The target was phage tail assembly chaperone G from Bacillales, or possibly one domain of it.

Target sequence: MANLKRNMIELVKDVKEGEIVTEKYLTPVFVPLKVVYEAVDLMGELNQLGKATEEGQEIDEKEIIYKMLEFTVKLYKGAFTKEQLEDGLHGPDAITTLQDQIIFIAQGKQTNATKEYLAKKN

Starting nanobody, numbered sequentially along the chain: QVQLQESGGGLVQAGGSLRLSCAASGSDPRIRVMGWYRQAPGKQRELVAVIFFQFPNLADSVKGRFTISRDNAKNTVYLQMDSLRPEDTAVYYCNARLTSDSKEKYWGQGTQVTVSS

Computed backbone of the complex, before any changes:
Amino acid sequence: MANLKRNMIELVKDVKEGEIVTEKYLTPVFVPLKVVYEAVDLMGELNQLGKATEEGQEIDEKEIIYKMLEFTVKLYKGAFTKEQLEDGLHGPDAITTLQDQIIFIAQGKQTNATKEYLAKKN
Amino acid sequence: QVQLQESGGGLVQAGGSLRLSCAASGSDPRIRVMGWYRQAPGKQRELVAVIFFQFPNLADSVKGRFTISRDNAKNTVYLQMDSLRPEDTAVYYCNARLTSDSKEKYWGQGTQVTVSS
Repeated sequence: MANLKRNMIELVKDVKEGEIVTEKYLTPVFVPLKVVYEAVDLMGELNQLGKATEEGQEIDEKEIIYKMLEFTVKLYKGAFTKEQLEDGLHGPDAITTLQDQIIFIAQGKQTNATKEYLAKKN
Repeated sequence: QVQLQESGGGLVQAGGSLRLSCAASGSDPRIRVMGWYRQAPGKQRELVAVIFFQFPNLADSVKGRFTISRDNAKNTVYLQMDSLRPEDTAVYYCNARLTSDSKEKYWGQGTQVTVSS
């Protein structure tokens, strides 16, 4: 049996004396197809946003971020709460980090950070 | 003030490929949507593709042949055009918009794409 694909997310836990303390989480060993359907649906919604702004609609970015947070908590089976996720994501990187989780589940694309982490563990 | 610079246009035979690039100067963090429009002679300008962060949407006429991607850190958008057809011949314009007030648009000067049979 080949290794099942996993993705990683790194959350900041503390900043002490100029040092950043983080914790790394891996997606579950097994992710059921139901979760994939949810990722595909969310990605489909997100893919319509650029076109919607062409039609004059404004994007509620906070609402979009909340949907991505909820999905990510579910993907990691509650290894962290929504609040812990919000507090642990570096703000300037947050949207990209959350996008990577959705893309991983919908398309199977691991982040480079995940590949490096898994290679180091082995 | 955002300036957009397109590159990569040119003449190509039908069935060929081109890759367009558009770089936004002045790294404006409010630019959330970038995209490509085209205008053939005698026709209205039409949407080809848009991308919000990494979430693309392509016009039906180019789905399966064109791909849009973006490097958000550089505010640069790319249009990969494969399986080109003579009807893809047009001036291609880069576009950028702010999501919070989508009425204001920034346009490039355009790059000519010519597809010969």

Nothing was measured in a lab: all structures and effects on binding are computed predictions.

## Variant 1: Q54P, P56V, N57V, D101L

Three replacements fell in the nanobody's CDR2. There, Q54 lay against target Q99, P56 grazed target N47, and N57 touched target K51 while hydrogen-bonding to target Q48 and the N47 backbone. Binder D101, in CDR3, had no lasting contact.

This variant was predicted to bind far less avidly than the starting design, which remained the lead. It could not be placed reliably on the target. Valine cannot make asparagine's side-chain hydrogen bonds, and moving a proline may have reshaped the loop.

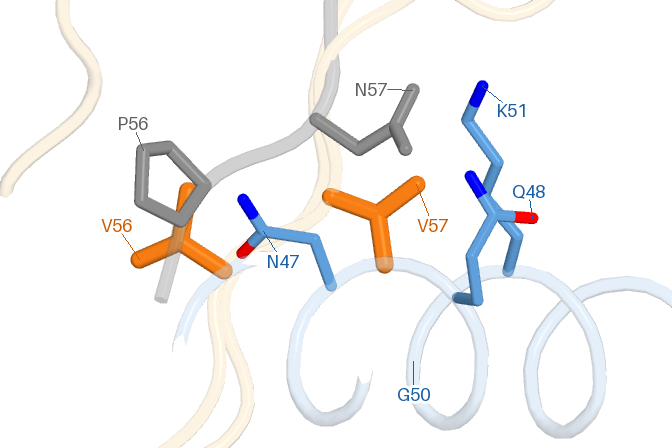
Binder N57V and P56V near target N47, Q48, G50 and K51, with old side chains gray, new ones orange and target residues blue. Here and below, any dashes link polar atoms that lie close in one sampled model; the description keeps to bonds found in a majority of the models.

## Variant 2: V50T, F52Y, F55M

In CDR2, binder V50 rested on target G50, F52 on target L49, and F55 on target M43, L46, N47 and Q99.

Predicted target engagement improved, and this variant became the current lead. Binder T50 still met target G50. Binder Y52 touched target L46, L49, E61 and I95, and hydrogen-bonded to E61 and, through backbone, Q99. Binder M55 kept the old contacts and added target I103. Tyrosine's hydroxyl and methionine's flexibility plausibly suited this partly polar, partly greasy surface, though neither was tested alone.

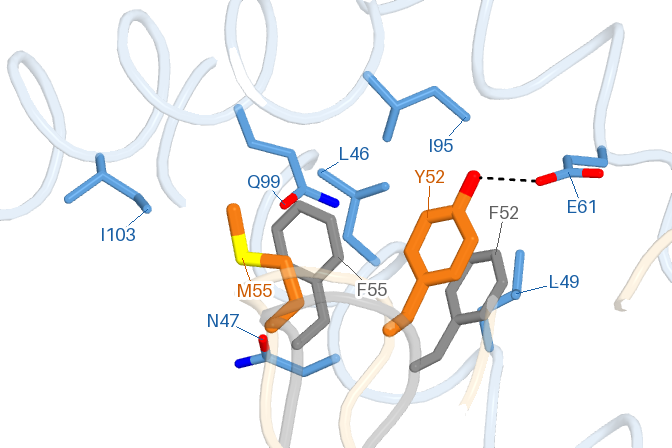
Binder F52Y and F55M among target L46, N47, L49, E61, I95, Q99 and I103.

## Variant 3: R32Q, T99A

Binder R32, in CDR1, formed a salt bridge with target E61 and leaned on target I95. Binder T99, in CDR3, touched target L49 and E61.

Computed affinity turned out much lower than the current lead's, and no dependable pose emerged. Glutamine lacks the charge for a salt bridge and alanine covers less surface, so both probably weakened the hold around target E61.

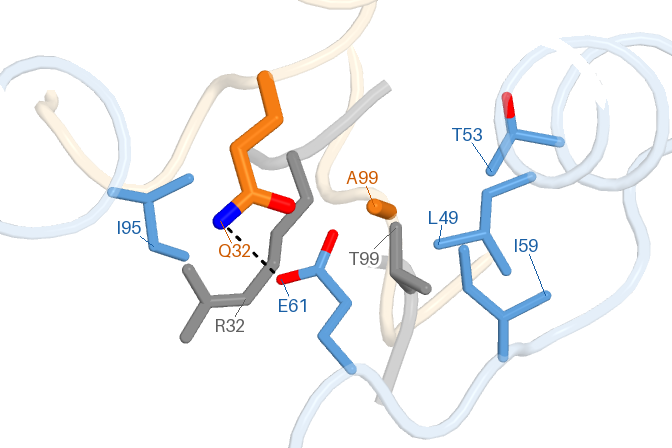
Binder T99A and R32Q near target L49, T53, I59, E61 and I95.

## Variant 4: Y52S, P56V, N57L, R97P

Binder Y52 sat among target L46, L49, E61 and I95, with hydrogen bonds to E61 and Q99. Binder P56 brushed target N47, N57 met target K51, and R97, in CDR3, met target T53.

Set against the current lead, this variant came out far behind in predicted affinity. Its position on the target was uncertain. Losing the well-connected aromatic ring was a likely cost, and a proline at the base of CDR3 may have distorted that loop.

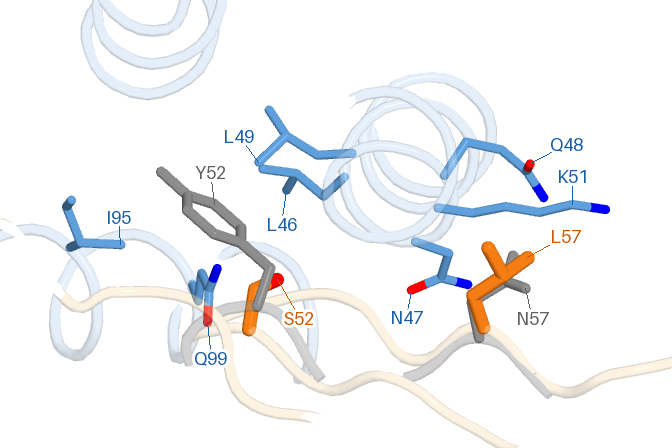
Binder Y52S and N57L overlaid on the lead's pose, near target L46, N47, Q48, L49, K51, I95 and Q99.

## Variant 5: V33R, Y52F, K105D

Binder V33, in CDR1, lay against target G50, and Y52 hydrogen-bonded to target E61 beside L46, L49 and I95. Binder K105, in CDR3, had no persistent partner in this lead.

With these replacements, the modelled complex was much weaker and had no trustworthy pose. Phenylalanine gave up the hydroxyl, but the starting design had managed without it. That suggested an additional cost, perhaps crowding by arginine or repulsion between aspartate and target E54.

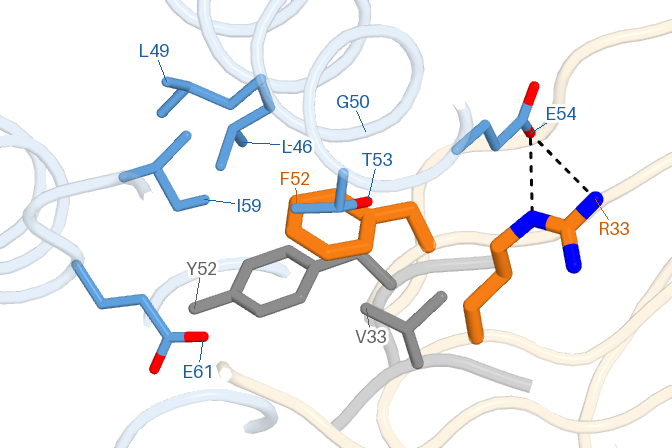
Binder Y52F and V33R near target L46, L49, G50, T53, E54, I59 and E61.

## Variant 6: T50V, T99L

Binder T50, which touched target G50, reverted to valine. Binder T99, beside target L49 and E61, became leucine.

Predicted binding was stronger than the current lead's, and this variant took its place. Valine made the same contact as threonine, while binder L99 kept the old partners and reached target T53 and I59. The longer hydrophobic side chain seemed the likelier contributor, although it was not tested separately.

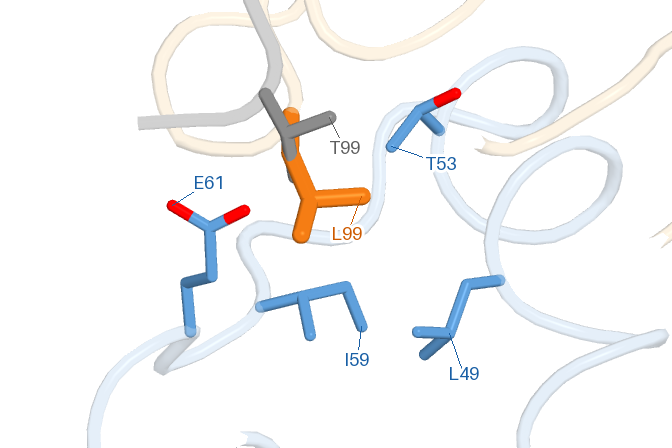
Binder T99L beside target L49, T53, I59 and E61.

## Variant 7: R32T, R97L, S102G

Binder R32 paired with target E61. Binder R97 paired with target E54 and hydrogen-bonded to target T53 and the G50 backbone. Binder S102, in CDR3, touched target G56.

This variant was expected to bind far less avidly than the current lead, and no convincing complex formed in the prediction. Removing both arginines probably left this acidic face without important charge partners.

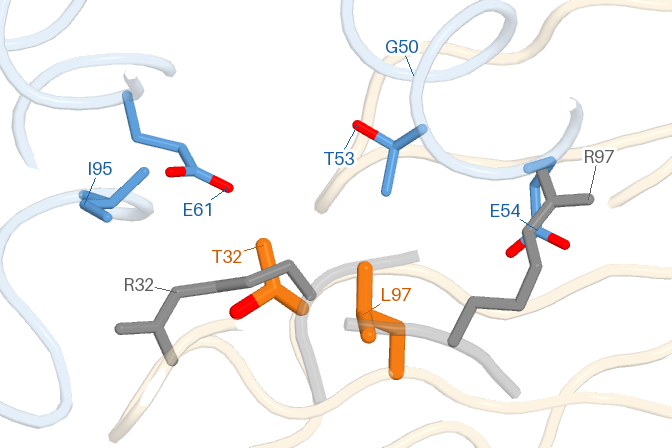
Binder R97L and R32T near target G50, T53, E54, E61 and I95.

## Variant 8: R30N, V50Y, F53Y, S100M

Binder V50 touched target G50, and F53, also in CDR2, rested on target I95. Binder R30, in CDR1, had no regular contact, while S100, in CDR3, skimmed target E58 and I59.

The predicted effect on engagement was favorable, making this the current lead. Binder Y50 spread across target G50, K51 and E54 and hydrogen-bonded to the K51 backbone. Binder Y53 stayed on target I95, N30 only grazed target P92, and M100 made no stable contact. Binder R32 and V33 now also met target T53.

Glycine leaves room on a helix surface for a broad ring, so Y50 offered the clearest explanation, though all four replacements arrived together.

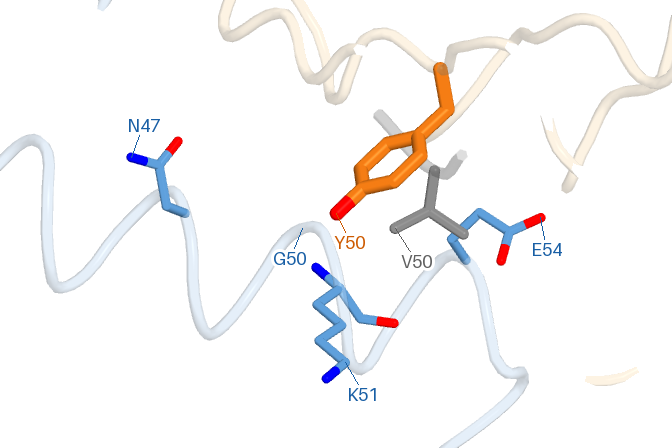
Binder V50Y near target N47, G50, K51 and E54.

## Variant 9: N30M, V33L, Y53M

Binder N30 lightly touched target P92, V33 lay against target T53 and E54, and Y53 against target I95.

Computed affinity was lower than the current lead's. Binder M30 found no steady partner, L33 kept valine's contacts, and M53 reached target L46 and Q99 as well as I95. However, binder Y50 no longer leaned on target K51, and Y52 lost its backbone hydrogen bond with target Q99. Disturbing those neighbors may have outweighed the gains.

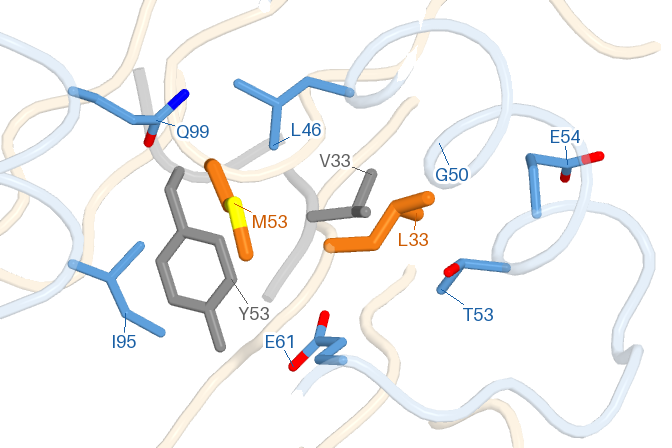
Binder Y53M and V33L near target L46, G50, T53, E54, E61, I95 and Q99.

## Variant 10: R32L, P56G, R97T, S102G

Binder R32 lay along target T53 and I59 and formed a salt bridge with E61. Binder R97 touched target E54 and G56 and hydrogen-bonded to the T53 and E54 backbone. Binder P56 grazed target N47, and S102 grazed target G56 and Q57.

In predicted affinity, this variant fell well behind the current lead. Binder L32 and T97 each touched only target T53, G56 of the binder had no steady contact, and G102 made only light ones. The shorter, neutral side chains apparently could not replace arginine's reach and polar bonds.

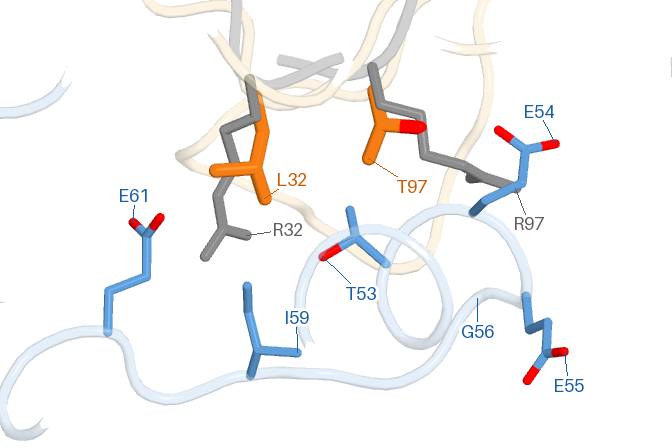
Binder R32L and R97T near target T53, E54, E55, G56, I59 and E61.

## Variant 11: R32Y, Y50T, R97N, K103F

Binder R32 paired with target E61, Y50 covered target G50, K51 and E54, and R97 bonded to the target backbone at T53 and E54. Binder K103, in CDR3, lay against target E58.

Once these were introduced, the predicted complex was far weaker, with no settled pose. Threonine at binder position 50 had served in an earlier lead, so stripping three positive charges from beside the target's glutamates was the more plausible cause.

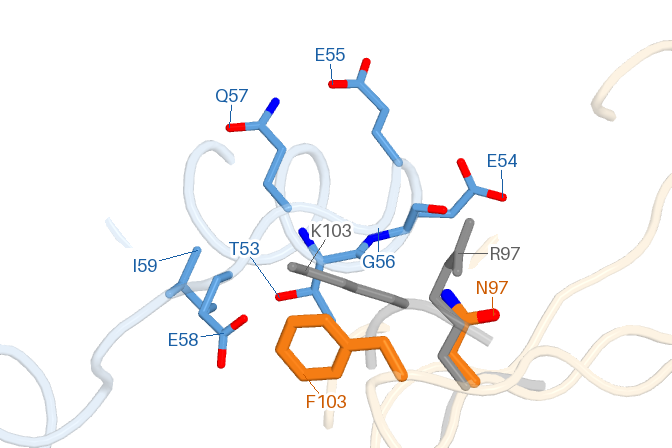
Binder K103F and R97N overlaid on the lead's pose, beside target residues T53 through I59.

## Variant 12: V33T, K105E

Binder V33 touched target T53 and E54, and K105 formed a salt bridge with that same glutamate.

Modelled binding was weaker than the current lead's. Binder T33 kept target T53 and gained a hydrogen bond to E54, but binder E105 had no lasting contact. Binder Y52 also lost its backbone bond with target Q99. The charge reversal may have cost more than the new hydrogen bond returned.

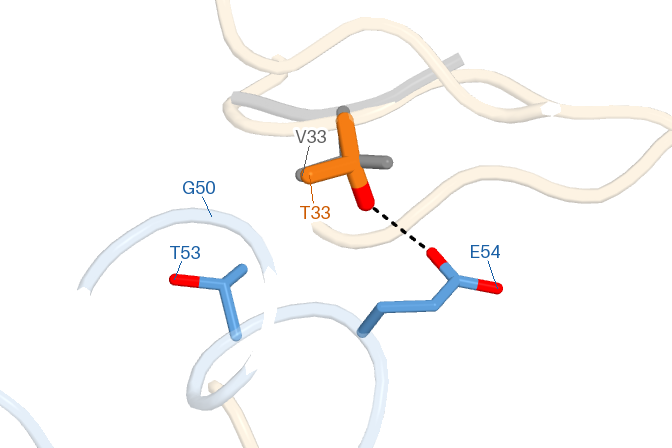
Binder V33T near target G50, T53 and E54.

## Variant 13: Y50R, Y52A, L99F, K103S

Binder Y50 and Y52 together covered target L49, G50, K51, T53 and E54, with Y52 also bonding to target E61 and Q99. Binder L99 now just brushed target E61, and K103 met target E58.

This variant was predicted to bind much less avidly than the current lead, and its placement was unreliable. Losing both central rings probably removed much of the close fit against the target helix.

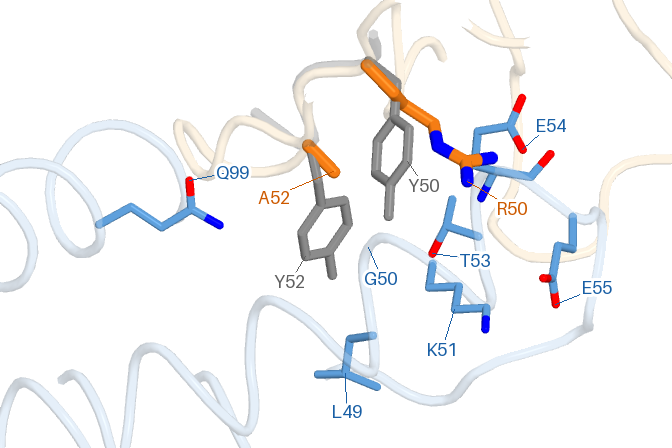
Binder Y52A and Y50R overlaid on the lead's pose, near target L49, G50, K51, T53, E54, E55 and Q99.

## Variant 14: Y53R, R97N

Binder Y53 rested on target I95, while R97 touched target E54 and G56 and bonded to the T53 and E54 backbone.

Predicted engagement dropped sharply relative to the current lead, leaving no credible pose. Net charge was unchanged, which suggested that location mattered: arginine likely suited the acidic end of the target helix better than hydrophobic I95.

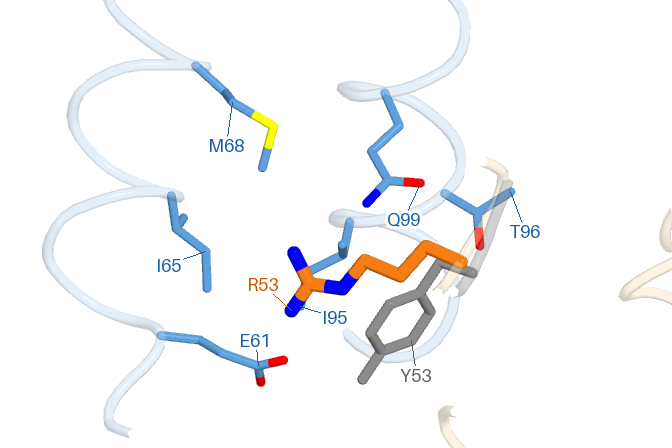
Binder Y53R overlaid on the lead's pose, near target E61, I65, M68, I95, T96 and Q99.

## Variant 15: Y50D, S102N

Binder Y50 lay over target G50, K51 and E54, bonding to the K51 backbone. Binder S102 skimmed target G56 and Q57.

Computed affinity proved much lower than the current lead's, and the nanobody shifted. Binder D50 hardly reached target G50. Binder N102 gained a hydrogen bond to the target T53 backbone, but binder R32 and V33 lost touch with T53. Since neutral valine and threonine had been tolerated at position 50, a negative charge near target E54 may have added to the cost of losing the ring.

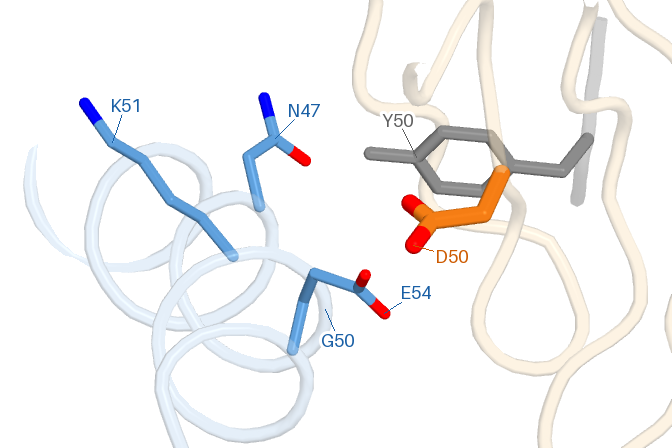
Binder Y50D near target N47, G50, K51 and E54.

## Variant 16: Y53H, P56D

Binder Y53 leaned on target I95, and P56 made glancing contact with target N47.

This variant came out far behind the current lead in predicted affinity and could not be positioned with confidence. The modest original contacts did not explain so large a drop. Histidine may have been too polar for I95, or proline may have been holding CDR2 in shape.

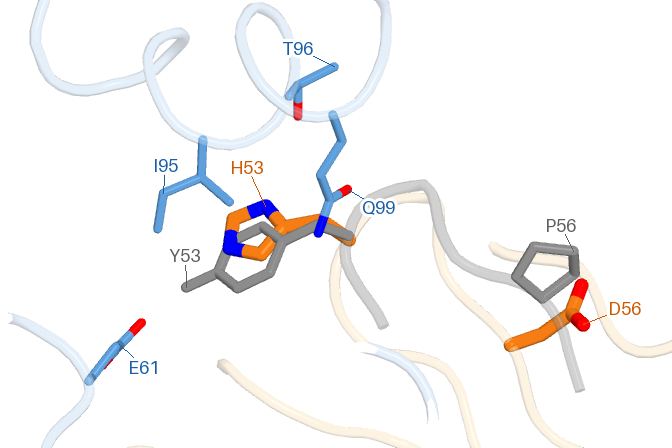
Binder Y53H and P56D, with target E61, I95, T96 and Q99.

## What the target wants

The best design was variant 8, which had a confidently modelled interface and was predicted to bind far better than the start. It carried R30N, V50Y, F52Y, F53Y, F55M, T99L and S100M.

Final sequence: QVQLQESGGGLVQAGGSLRLSCAASGSDPNIRVMGWYRQAPGKQRELVAYIYYQMPNLADSVKGRFTISRDNAKNTVYLQMDSLRPEDTAVYYCNARLLMDSKEKYWGQGTQVTVSS

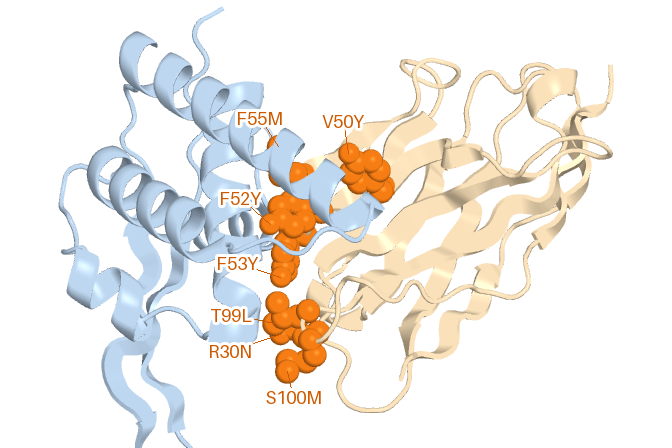
The final complex, with the target pale blue, the binder pale orange and side chains that differ from the start as orange spheres.

The predictions favored an aromatic, hydrophobic CDR2. Binder Y50 and Y52 covered the target helix around G50, with hydrogen bonds to the K51 backbone and E61, respectively. An aromatic ring at binder position 53 suited target I95, and flexible M55 fitted against target M43, L46 and I103. Leucine at binder position 99 came with an improvement, though its contact later faded.

Around this core, the predictions favored long, positive side chains: binder R32 for target E61, R97 and K105 around target E54, and K103 beside target E58. Binder V33 and framework Y37 also met target E54, while framework N72 hydrogen-bonded to target T96.

They disfavored replacing binder R32, R97, Y52 or P56, putting acids at binder positions 50 or 105, and putting arginine or histidine at 53. Every variant combined replacements, so these preferences are inferences from recurring patterns and modelled contacts.